# Fitting a nanobody to the surface of VapC

How can a binder cover a patch of nonpolar side chains while also satisfying the charges and backbone groups around it? That is the problem posed by this site on the bacterial ribonuclease VapC. Burying nonpolar surface generally helps, but polar groups that lose their water need new partners.

Target sequence: MLLDSNVIIYGARPSYDSVRRFIDGQEAMVSAVSRVEVLGYHKLTSQHHRKLEDLFRSLLVLPISDPIIERAIALRQQRRMSLGDALIAATALVHDLKLATANTNDFDWIGGLNVVNPIAR

Starting nanobody: EVQLVESGGGLVQPGGSLTLSCAASGSIFAVDNWAWYRQAPGKKRELVAGITINGLKPYMDSVKGRFTISRDNAKNSVYLQMNSLRAEDTAVYYCAAVEVVPTSFRYYWGQGTLVTVSS

Here is the predicted structure of the unmutated complex.
Amino acid sequence: MLLDSNVIIYGARPSYDSVRRFIDGQEAMVSAVSRVEVLGYHKLTSQHHRKLEDLFRSLLVLPISDPIIERAIALRQQRRMSLGDALIAATALVHDLKLATANTNDFDWIGGLNVVNPIAR
Amino acid sequence: EVQLVESGGGLVQPGGSLTLSCAASGSIFAVDNWAWYRQAPGKKRELVAGITINGLKPYMDSVKGRFTISRDNAKNSVYLQMNSLRAEDTAVYYCAAVEVVPTSFRYYWGQGTLVTVSS
């Protein structure tokens, strides 16, 4: 299962034990894009940055490949979407992975993409 | 310089088994995470299985229950046990390694080993 960036952030917080248990109970993977989005946030404290780096170290981080880039180009030609969302969706499509996100509406229009909300009951 | 060397590919009949091996050599300090990818003719390279330093083992759905990934940290090696092989598993299989260094992830790739499943 590929995690959206926000799911990774929630999984690093102590108050989100149910999200963390979900991640630990799944064969969880992340895109290299999520490292940029999560660790690149300019308001991260040094403490939060270290915790998030430790979380990424424990997850399989998938690189951005040429097929992922080409698929992301195609997705952005169909509908306005952020660069990050397009690359994350393309990663899930190229590797035939389910996508875990709290914002399913941003992705559920994409044919062939299986989207689940790990925060929903 | 780091080199990943895959071995164990070959020709096998449907329903058969193979064990793939990959070893890291050179100036790598330690592999944090391993993965196996495959590329079938005319298709894109896709993730098959991974294994993290903490023992998390993601698999693609089509190989769950048939393939098992494992690692030997002392030998800087990763393995893929492939059972109940099908024609659709025919591909070049690539080993990948991730070394986590301060401020970065370093990715290394093997040259691939061919697995052919044919009657």

None of these binders has been made or assayed, and all structures and outcomes are computed. Numbering runs sequentially along each chain, not by an antibody scheme. Target residues are labelled as such, and all others belong to the nanobody, whose binding loops are CDR1, CDR2 and CDR3. Each trial modifies the running best and is compared with it.

## Trial 1: tryptophan 34 to tyrosine, tyrosine 59 to proline

Problem. Trp34 in CDR1 grazes target Leu60, and the backbone of Tyr59 in CDR2 hydrogen-bonds to target Glu27. What do these substitutions do?

Solution. They are computed to be strongly unfavorable, and no reliable binding pose emerges. Proline lacks an amide hydrogen and may disrupt the backbone bond, though a smaller ring at 34 could also disturb the fold.

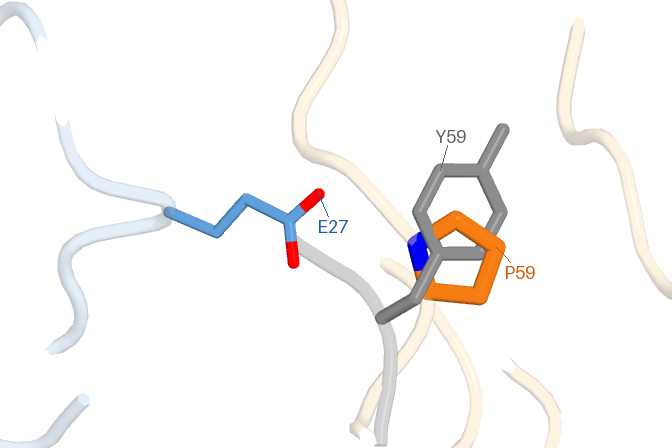
Tyrosine 59 to proline, overlaid on the earlier pose near target Glu27, with the old side chain gray, the new one orange and the target blue. The close-ups each come from a single predicted structure, whose polar contacts are dashed; some don't hold up in repeat predictions, and the text doesn't count them.

## Trial 2: threonine 52 to glycine, isoleucine 53 to aspartate

Problem. In CDR2, Thr52 rests against target Ser58, Leu59 and Leu60, while Ile53 brushes target Arg57. How do glycine and an acid compare?

Solution. This pair is computed to be unfavorable. Its placement is uncertain, but losing threonine's packing may outweigh any attraction between aspartate and arginine.

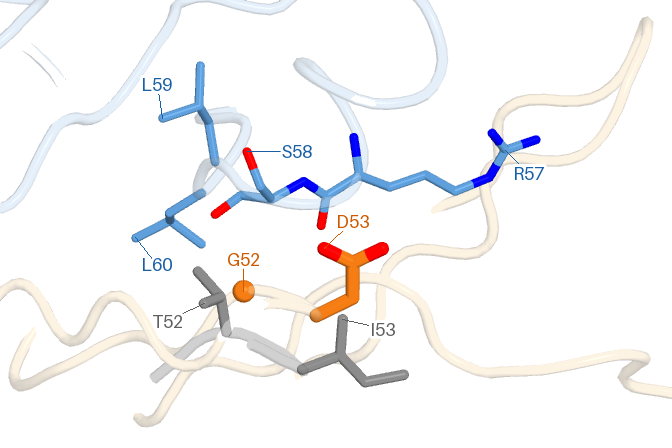
Threonine 52 to glycine and isoleucine 53 to aspartate, beside target Arg57 through Leu60.

## Trial 3: asparagine 33 to proline, isoleucine 53 to threonine

Problem. Asn33 in CDR1 hydrogen-bonds to the backbone of target Arg57, a residue Ile53 only skims. What follows from replacing both?

Solution. The effect is computed to be very unfavorable, with no dependable pose, so the start remains the running best. Proline cannot donate asparagine's hydrogen bond, which may contribute.

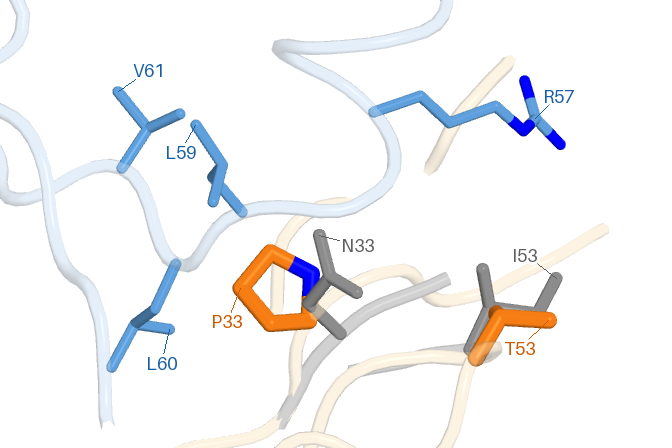
Asparagine 33 to proline and isoleucine 53 to threonine, overlaid on the earlier pose near target Arg57 and Val61.

## Trial 4: asparagine 54 to lysine, proline 58 to valine

Problem. In CDR2, Asn54 contacts target Ser58, and Pro58 lies against target Glu27, Met29 and Leu60. How do lysine and valine fare?

Solution. Computed to be strongly favorable, they enter the running best. Lys54 forms a salt bridge and a hydrogen bond with target Asp54, the latter to its backbone, and lies along target Arg57 and Ser58. Val58 keeps proline's partners. Asn33 moves its hydrogen bond to the backbone of target Val61, and Met60 meets target Met29, although other framework contacts lapse. The new charge pair is a plausible cause, but valine's share cannot be separated.

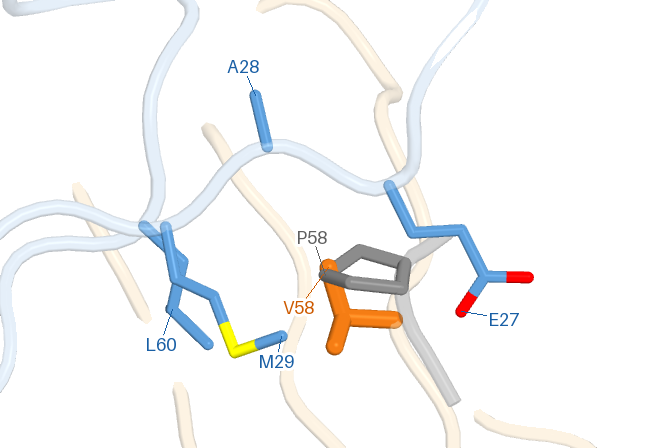
Proline 58 to valine, with target Glu27, Met29 and Leu60.

## Trial 5: leucine 56 to isoleucine, phenylalanine 105 to proline

Problem. Leu56 in CDR2 lightly touches target Gln26 through Ala28 and Ser58. Phe105 in CDR3 leans on target Arg35 and Val61. Does reshaping them help or hurt?

Solution. The change is computed to be unfavorable. Ile56 settles against target Ser58, but Pro105 hardly reaches target Arg35, and Tyr59 loses its backbone bond. Losing the aromatic ring's packing probably costs more than isoleucine adds.

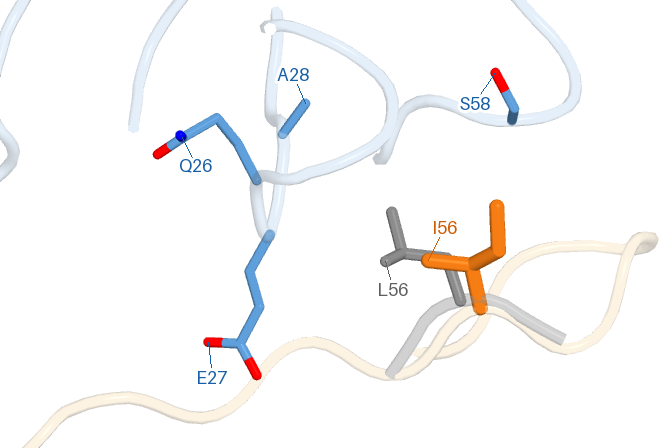
Leucine 56 to isoleucine, near target Glu27, Ala28 and Ser58.

## Trial 6: tyrosine 59 to phenylalanine, valine 100 to alanine

Problem. Tyr59 bonds to target Glu27 through its own backbone, and Val100 in CDR3 grazes target Arg57. What does trimming both side chains do?

Solution. Trimming is computed to be favorable, and both substitutions are carried forward. Phe59 retains the bond, while Ala100 makes only faint contact. Elsewhere, Asn33 adds a bond to the backbone of target Leu59, Ile53 meets target Arg57, and Leu56 meets target Ala28. The benefit may therefore come indirectly, from the loops settling.

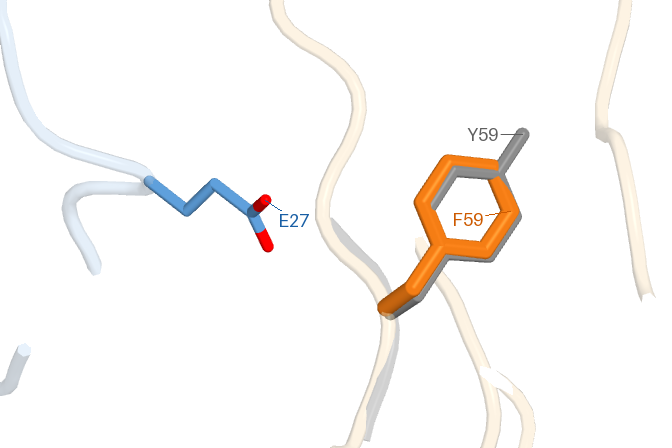
Tyrosine 59 to phenylalanine, beside target Glu27.

## Trial 7: phenylalanine 105 to tyrosine, tyrosine 107 to aspartate

Problem. Phe105 covers target Arg35 and Val61. Tyr107, also in CDR3, rests on target Pro63 and hydrogen-bonds to the backbone of target Leu62. How is added polarity received?

Solution. It is computed to be highly unfavorable. Tyr105 keeps the same partners, but Asp107 loses the bond and scarcely touches target Pro63. Asn33 also releases target Val61. The contacts point toward the shortened residue 107, without isolating it.

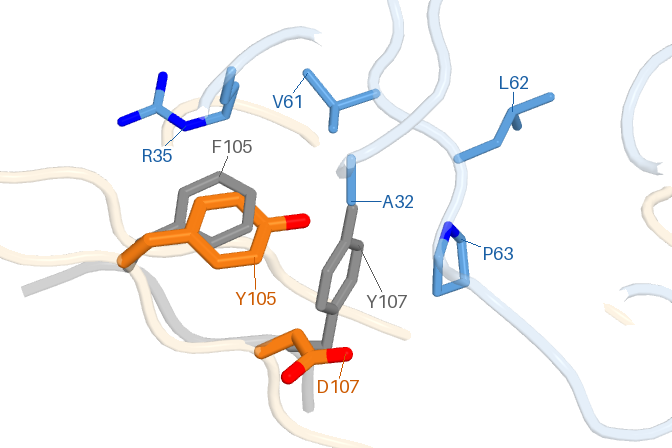
Phenylalanine 105 to tyrosine and tyrosine 107 to aspartate, with target Arg35 and Val61 through Pro63.

## Trial 8: aspartate 32 to glutamine, phenylalanine 105 to leucine

Problem. Asp32 in CDR1 forms a salt bridge with target Arg57, and Phe105 contacts target Arg35 and Val61. What happens with a neutral amide and a smaller nonpolar group?

Solution. Together they are computed to be strongly unfavorable. The nanobody cannot be placed reliably, perhaps because a charge pair and a flat packing surface disappear at once.

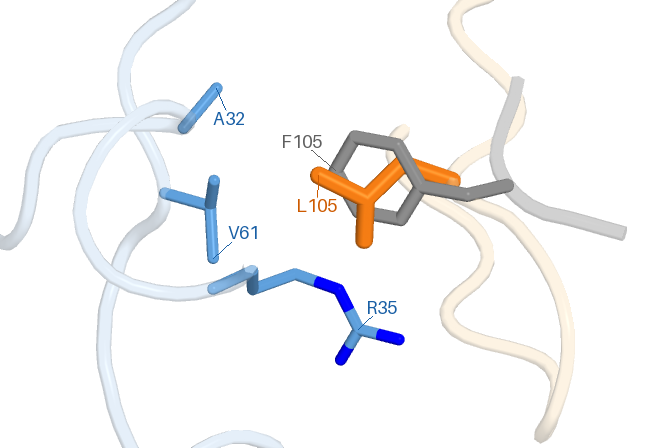
Phenylalanine 105 to leucine, near target Ala32, Arg35 and Val61.

## Trial 9: aspartate 32 to tyrosine, phenylalanine 105 to glutamate

Problem. Asp32 pairs with target Arg57, while Phe105 lies on target Arg35 and Val61. What if acid and aromatic character trade places?

Solution. The trade is computed to be very unfavorable, despite new contacts. Tyr32 bonds to the backbone of target Phe56 and Arg57, and Glu105 forms a salt bridge with target Arg35. These may not repay the loss of the original bridge, the ring at 105 and some CDR2 packing.

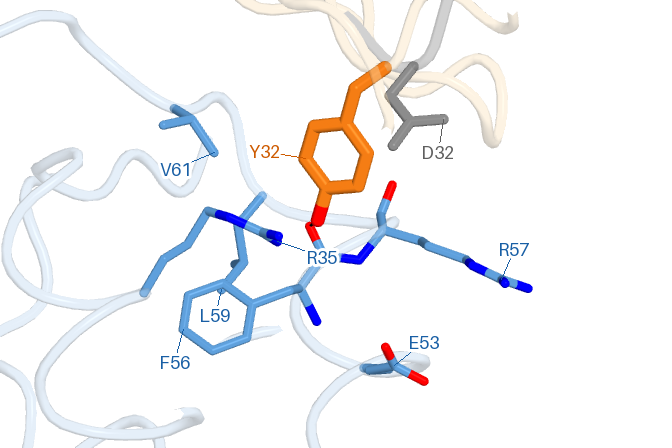
Aspartate 32 to tyrosine, with target Phe56, Arg57 and Val61.

## Trial 10: asparagine 33 to aspartate, glycine 50 to glutamate

Problem. Asn33 bonds to the backbone of target Leu59 and Val61 and contacts target Leu60, which Gly50 in CDR2 just reaches. How do two acids fare here?

Solution. They are computed to be strongly unfavorable and yield no trustworthy pose. Aspartate cannot donate hydrogen bonds as asparagine does, and glutamate probably crowds a charge against the target leucine.

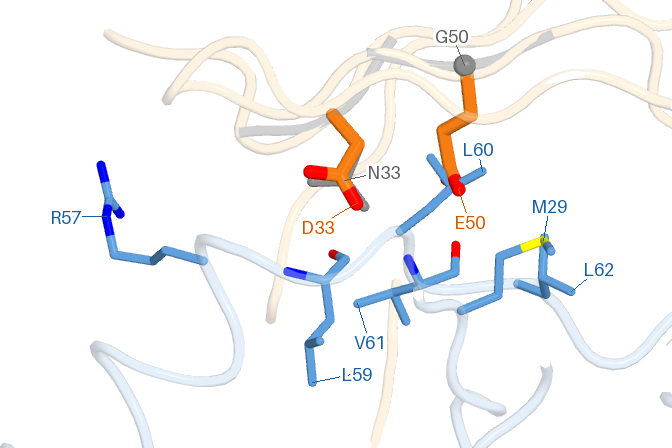
Asparagine 33 to aspartate and glycine 50 to glutamate, overlaid on the earlier pose near target Leu59 through Val61.

## Trial 11: isoleucine 53 to tyrosine, phenylalanine 105 to threonine

Problem. Ile53 sits against target Arg57, and Phe105 against target Arg35 and Val61. What comes of enlarging one and shrinking the other?

Solution. The result is computed to be highly unfavorable. Tyr53 keeps its partner, and Thr105 hydrogen-bonds to target Arg35 but leaves target Val61. Asn33 loses its bond to that valine, and the Lys54 salt bridge opens, suggesting a disturbance across several loops.

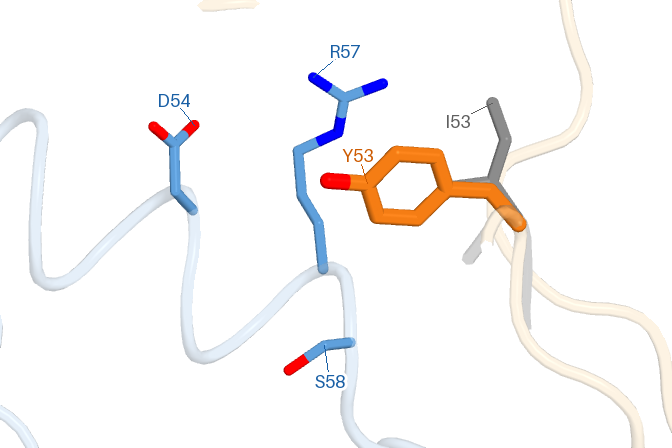
Isoleucine 53 to tyrosine, near target Asp54, Arg57 and Ser58.

## Trial 12: leucine 56 to glycine, valine 58 to serine

Problem. Leu56 now contacts target Glu27 and Ala28, and Val58 covers target Glu27, Met29 and Leu60. What do smaller residues do?

Solution. By a wide margin, they are computed to be unfavorable. Gly56 makes no lasting contact, and Ser58 retains only target Glu27. Met60 leaves target Met29 and Leu97, although Leu47 picks up the former. Poorer coverage of the nonpolar patch is the likely cost.

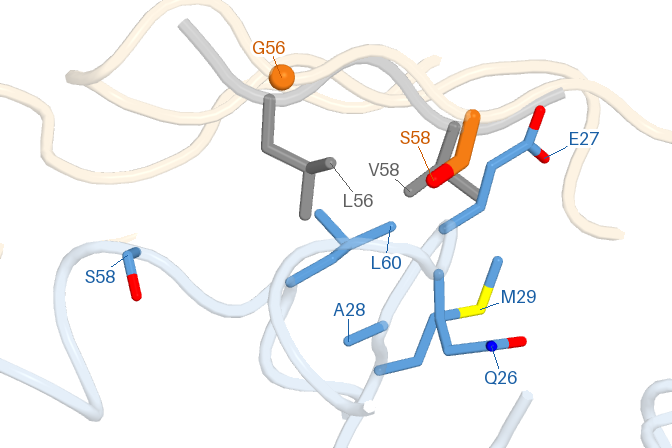
Leucine 56 to glycine and valine 58 to serine, with target Glu27, Ala28, Met29 and Leu60.

## Trial 13: isoleucine 53 to lysine, tyrosine 107 to leucine

Problem. Ile53 touches target Arg57, while Tyr107 engages target Leu62 and Pro63. How do lysine and leucine compare?

Solution. The combination is computed to be strongly unfavorable, leaving the pose unresolved. Lysine may repel the arginine, and leucine has no hydroxyl for hydrogen bonding.

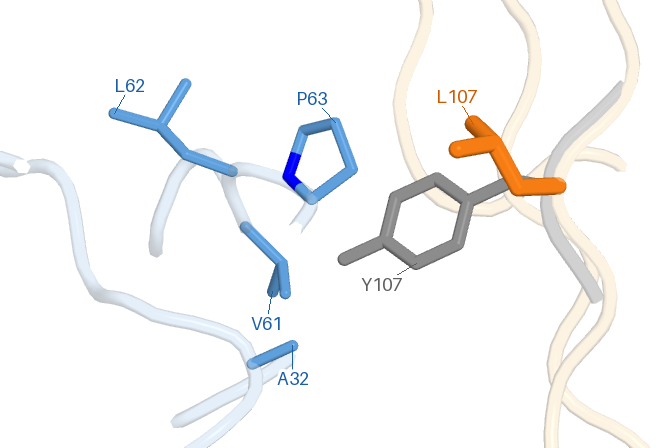
Tyrosine 107 to leucine, overlaid on the earlier pose near target Val61 through Pro63.

## Trial 14: leucine 56 to lysine, valine 101 to threonine

Problem. Leu56 rests on target Glu27 and Ala28, while Val101 in CDR3 has no persistent partner. What is the effect of polar replacements?

Solution. This variant is computed to be favorable and becomes the running best. Lys56 bonds to the backbone of target Asp24 and contacts target Ser58. Thr52 gains a bond to the backbone of target Arg57, while Asn33 loses its bond to target Leu59. Lysine plausibly suits this acidic edge, though Thr101, still without steady contact, could act indirectly.

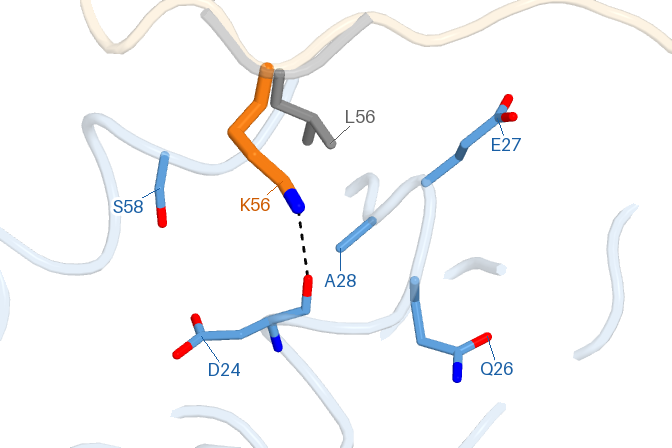
Leucine 56 to lysine, near target Asp24, Glu27 and Ser58.

## Trial 15: phenylalanine 105 to methionine, tyrosine 107 to leucine

Problem. Phe105 contacts target Arg35 and Val61. Tyr107 now bonds to the backbone of target Val61 and Leu62 and lies against target Leu62 and Pro63. What happens when nonpolar chains replace the rings?

Solution. The replacement is computed to be unfavorable. Met105 retains only target Arg35, Leu107 only target Pro63, and Asn33 loses its bond to target Val61. Nonpolar character alone seems insufficient.

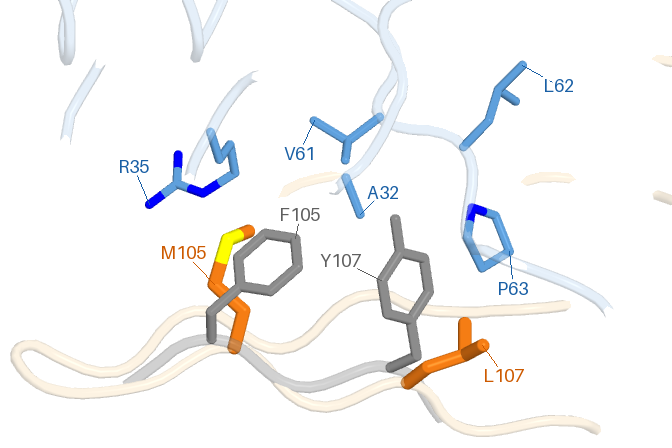
Phenylalanine 105 to methionine and tyrosine 107 to leucine, with target Arg35 and Val61 through Pro63.

## Trial 16: glycine 50 to methionine, isoleucine 53 to tryptophan

Problem. Gly50 grazes target Leu60, and Ile53 leans on target Arg57. What does extra bulk do?

Solution. It is computed to be very unfavorable. With no reliable pose to inspect, crowding by either side chain is only a possible explanation.

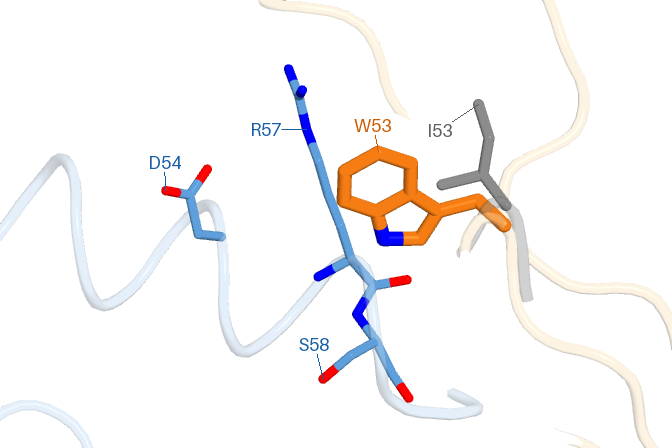
Isoleucine 53 to tryptophan, near target Asp54, Arg57 and Ser58.

## Trial 17: lysine 56 to phenylalanine, phenylalanine 105 to threonine

Problem. Lys56 reaches target Asp24 and Ser58, and Phe105 covers target Arg35 and Val61. What if CDR2 gains a ring as CDR3 loses one?

Solution. That shift is computed to be strongly unfavorable. Phe56 keeps only target Ser58, and Thr105 hydrogen-bonds to target Arg35. Asn33 regains target Leu59, but both it and Tyr107 lose their bonds to target Val61. The ring at 105 may help support these neighboring bonds.

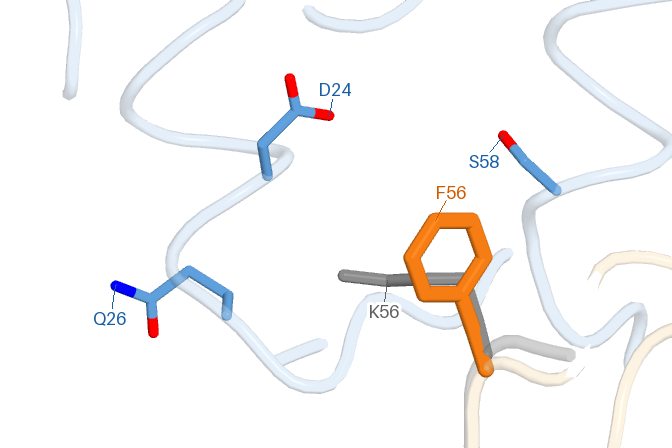
Lysine 56 to phenylalanine, with target Asp24, Gln26 and Ser58.

## Trial 18: glycine 50 to methionine, valine 98 to methionine

Problem. Gly50 and CDR3's Val98 make glancing contact with target Leu60 and Val61, respectively. How do longer, flexible side chains fare?

Solution. The pair is computed to be highly unfavorable and gives no dependable pose. Every variant with a side chain at 50 shares this result, suggesting limited room, although each carries a second substitution.

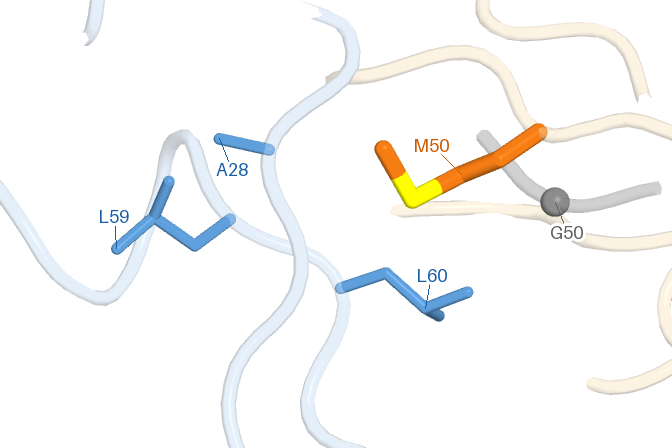
Glycine 50 to methionine, near target Ala28, Leu59 and Leu60.

## What this target wants from a binder

The overall best comes from trial 14 and is computed to be strongly favorable relative to the start, with a confidently predicted interface. It carries Lys54, Lys56, Val58, Phe59, Ala100 and Thr101.

Final sequence: EVQLVESGGGLVQPGGSLTLSCAASGSIFAVDNWAWYRQAPGKKRELVAGITIKGKKVFMDSVKGRFTISRDNAKNSVYLQMNSLRAEDTAVYYCAAVEATPTSFRYYWGQGTLVTVSS

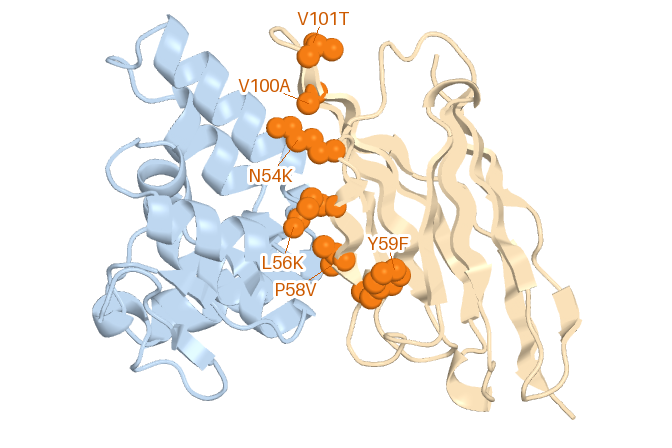
The final complex, with the target pale blue, the nanobody pale orange and side chains that differ from the start as orange spheres.

Because the substitutions come in pairs, individual preferences remain inferences. The predictions favor nonpolar cover over target Met29 and Leu60, supplied by Leu47, Val58 and Met60, with glycine kept at 50. They also favor hydrogen bonds to the target backbone from Asn33, Thr52 and Tyr107, and phenylalanine at 105 against target Arg35 and Val61.

Around this center, they favor complementary charges: Asp32 at target Arg57, with Ile53 alongside, Lys54 at target Asp54, Lys64 at target Glu27, and Lys56 reaching the backbone of target Asp24. They disfavor proline at 33 or 59, acids at 33 or 50, charged or aromatic residues at 53, shrinking 56 and 58 together, and removing the rings at 105 and 107.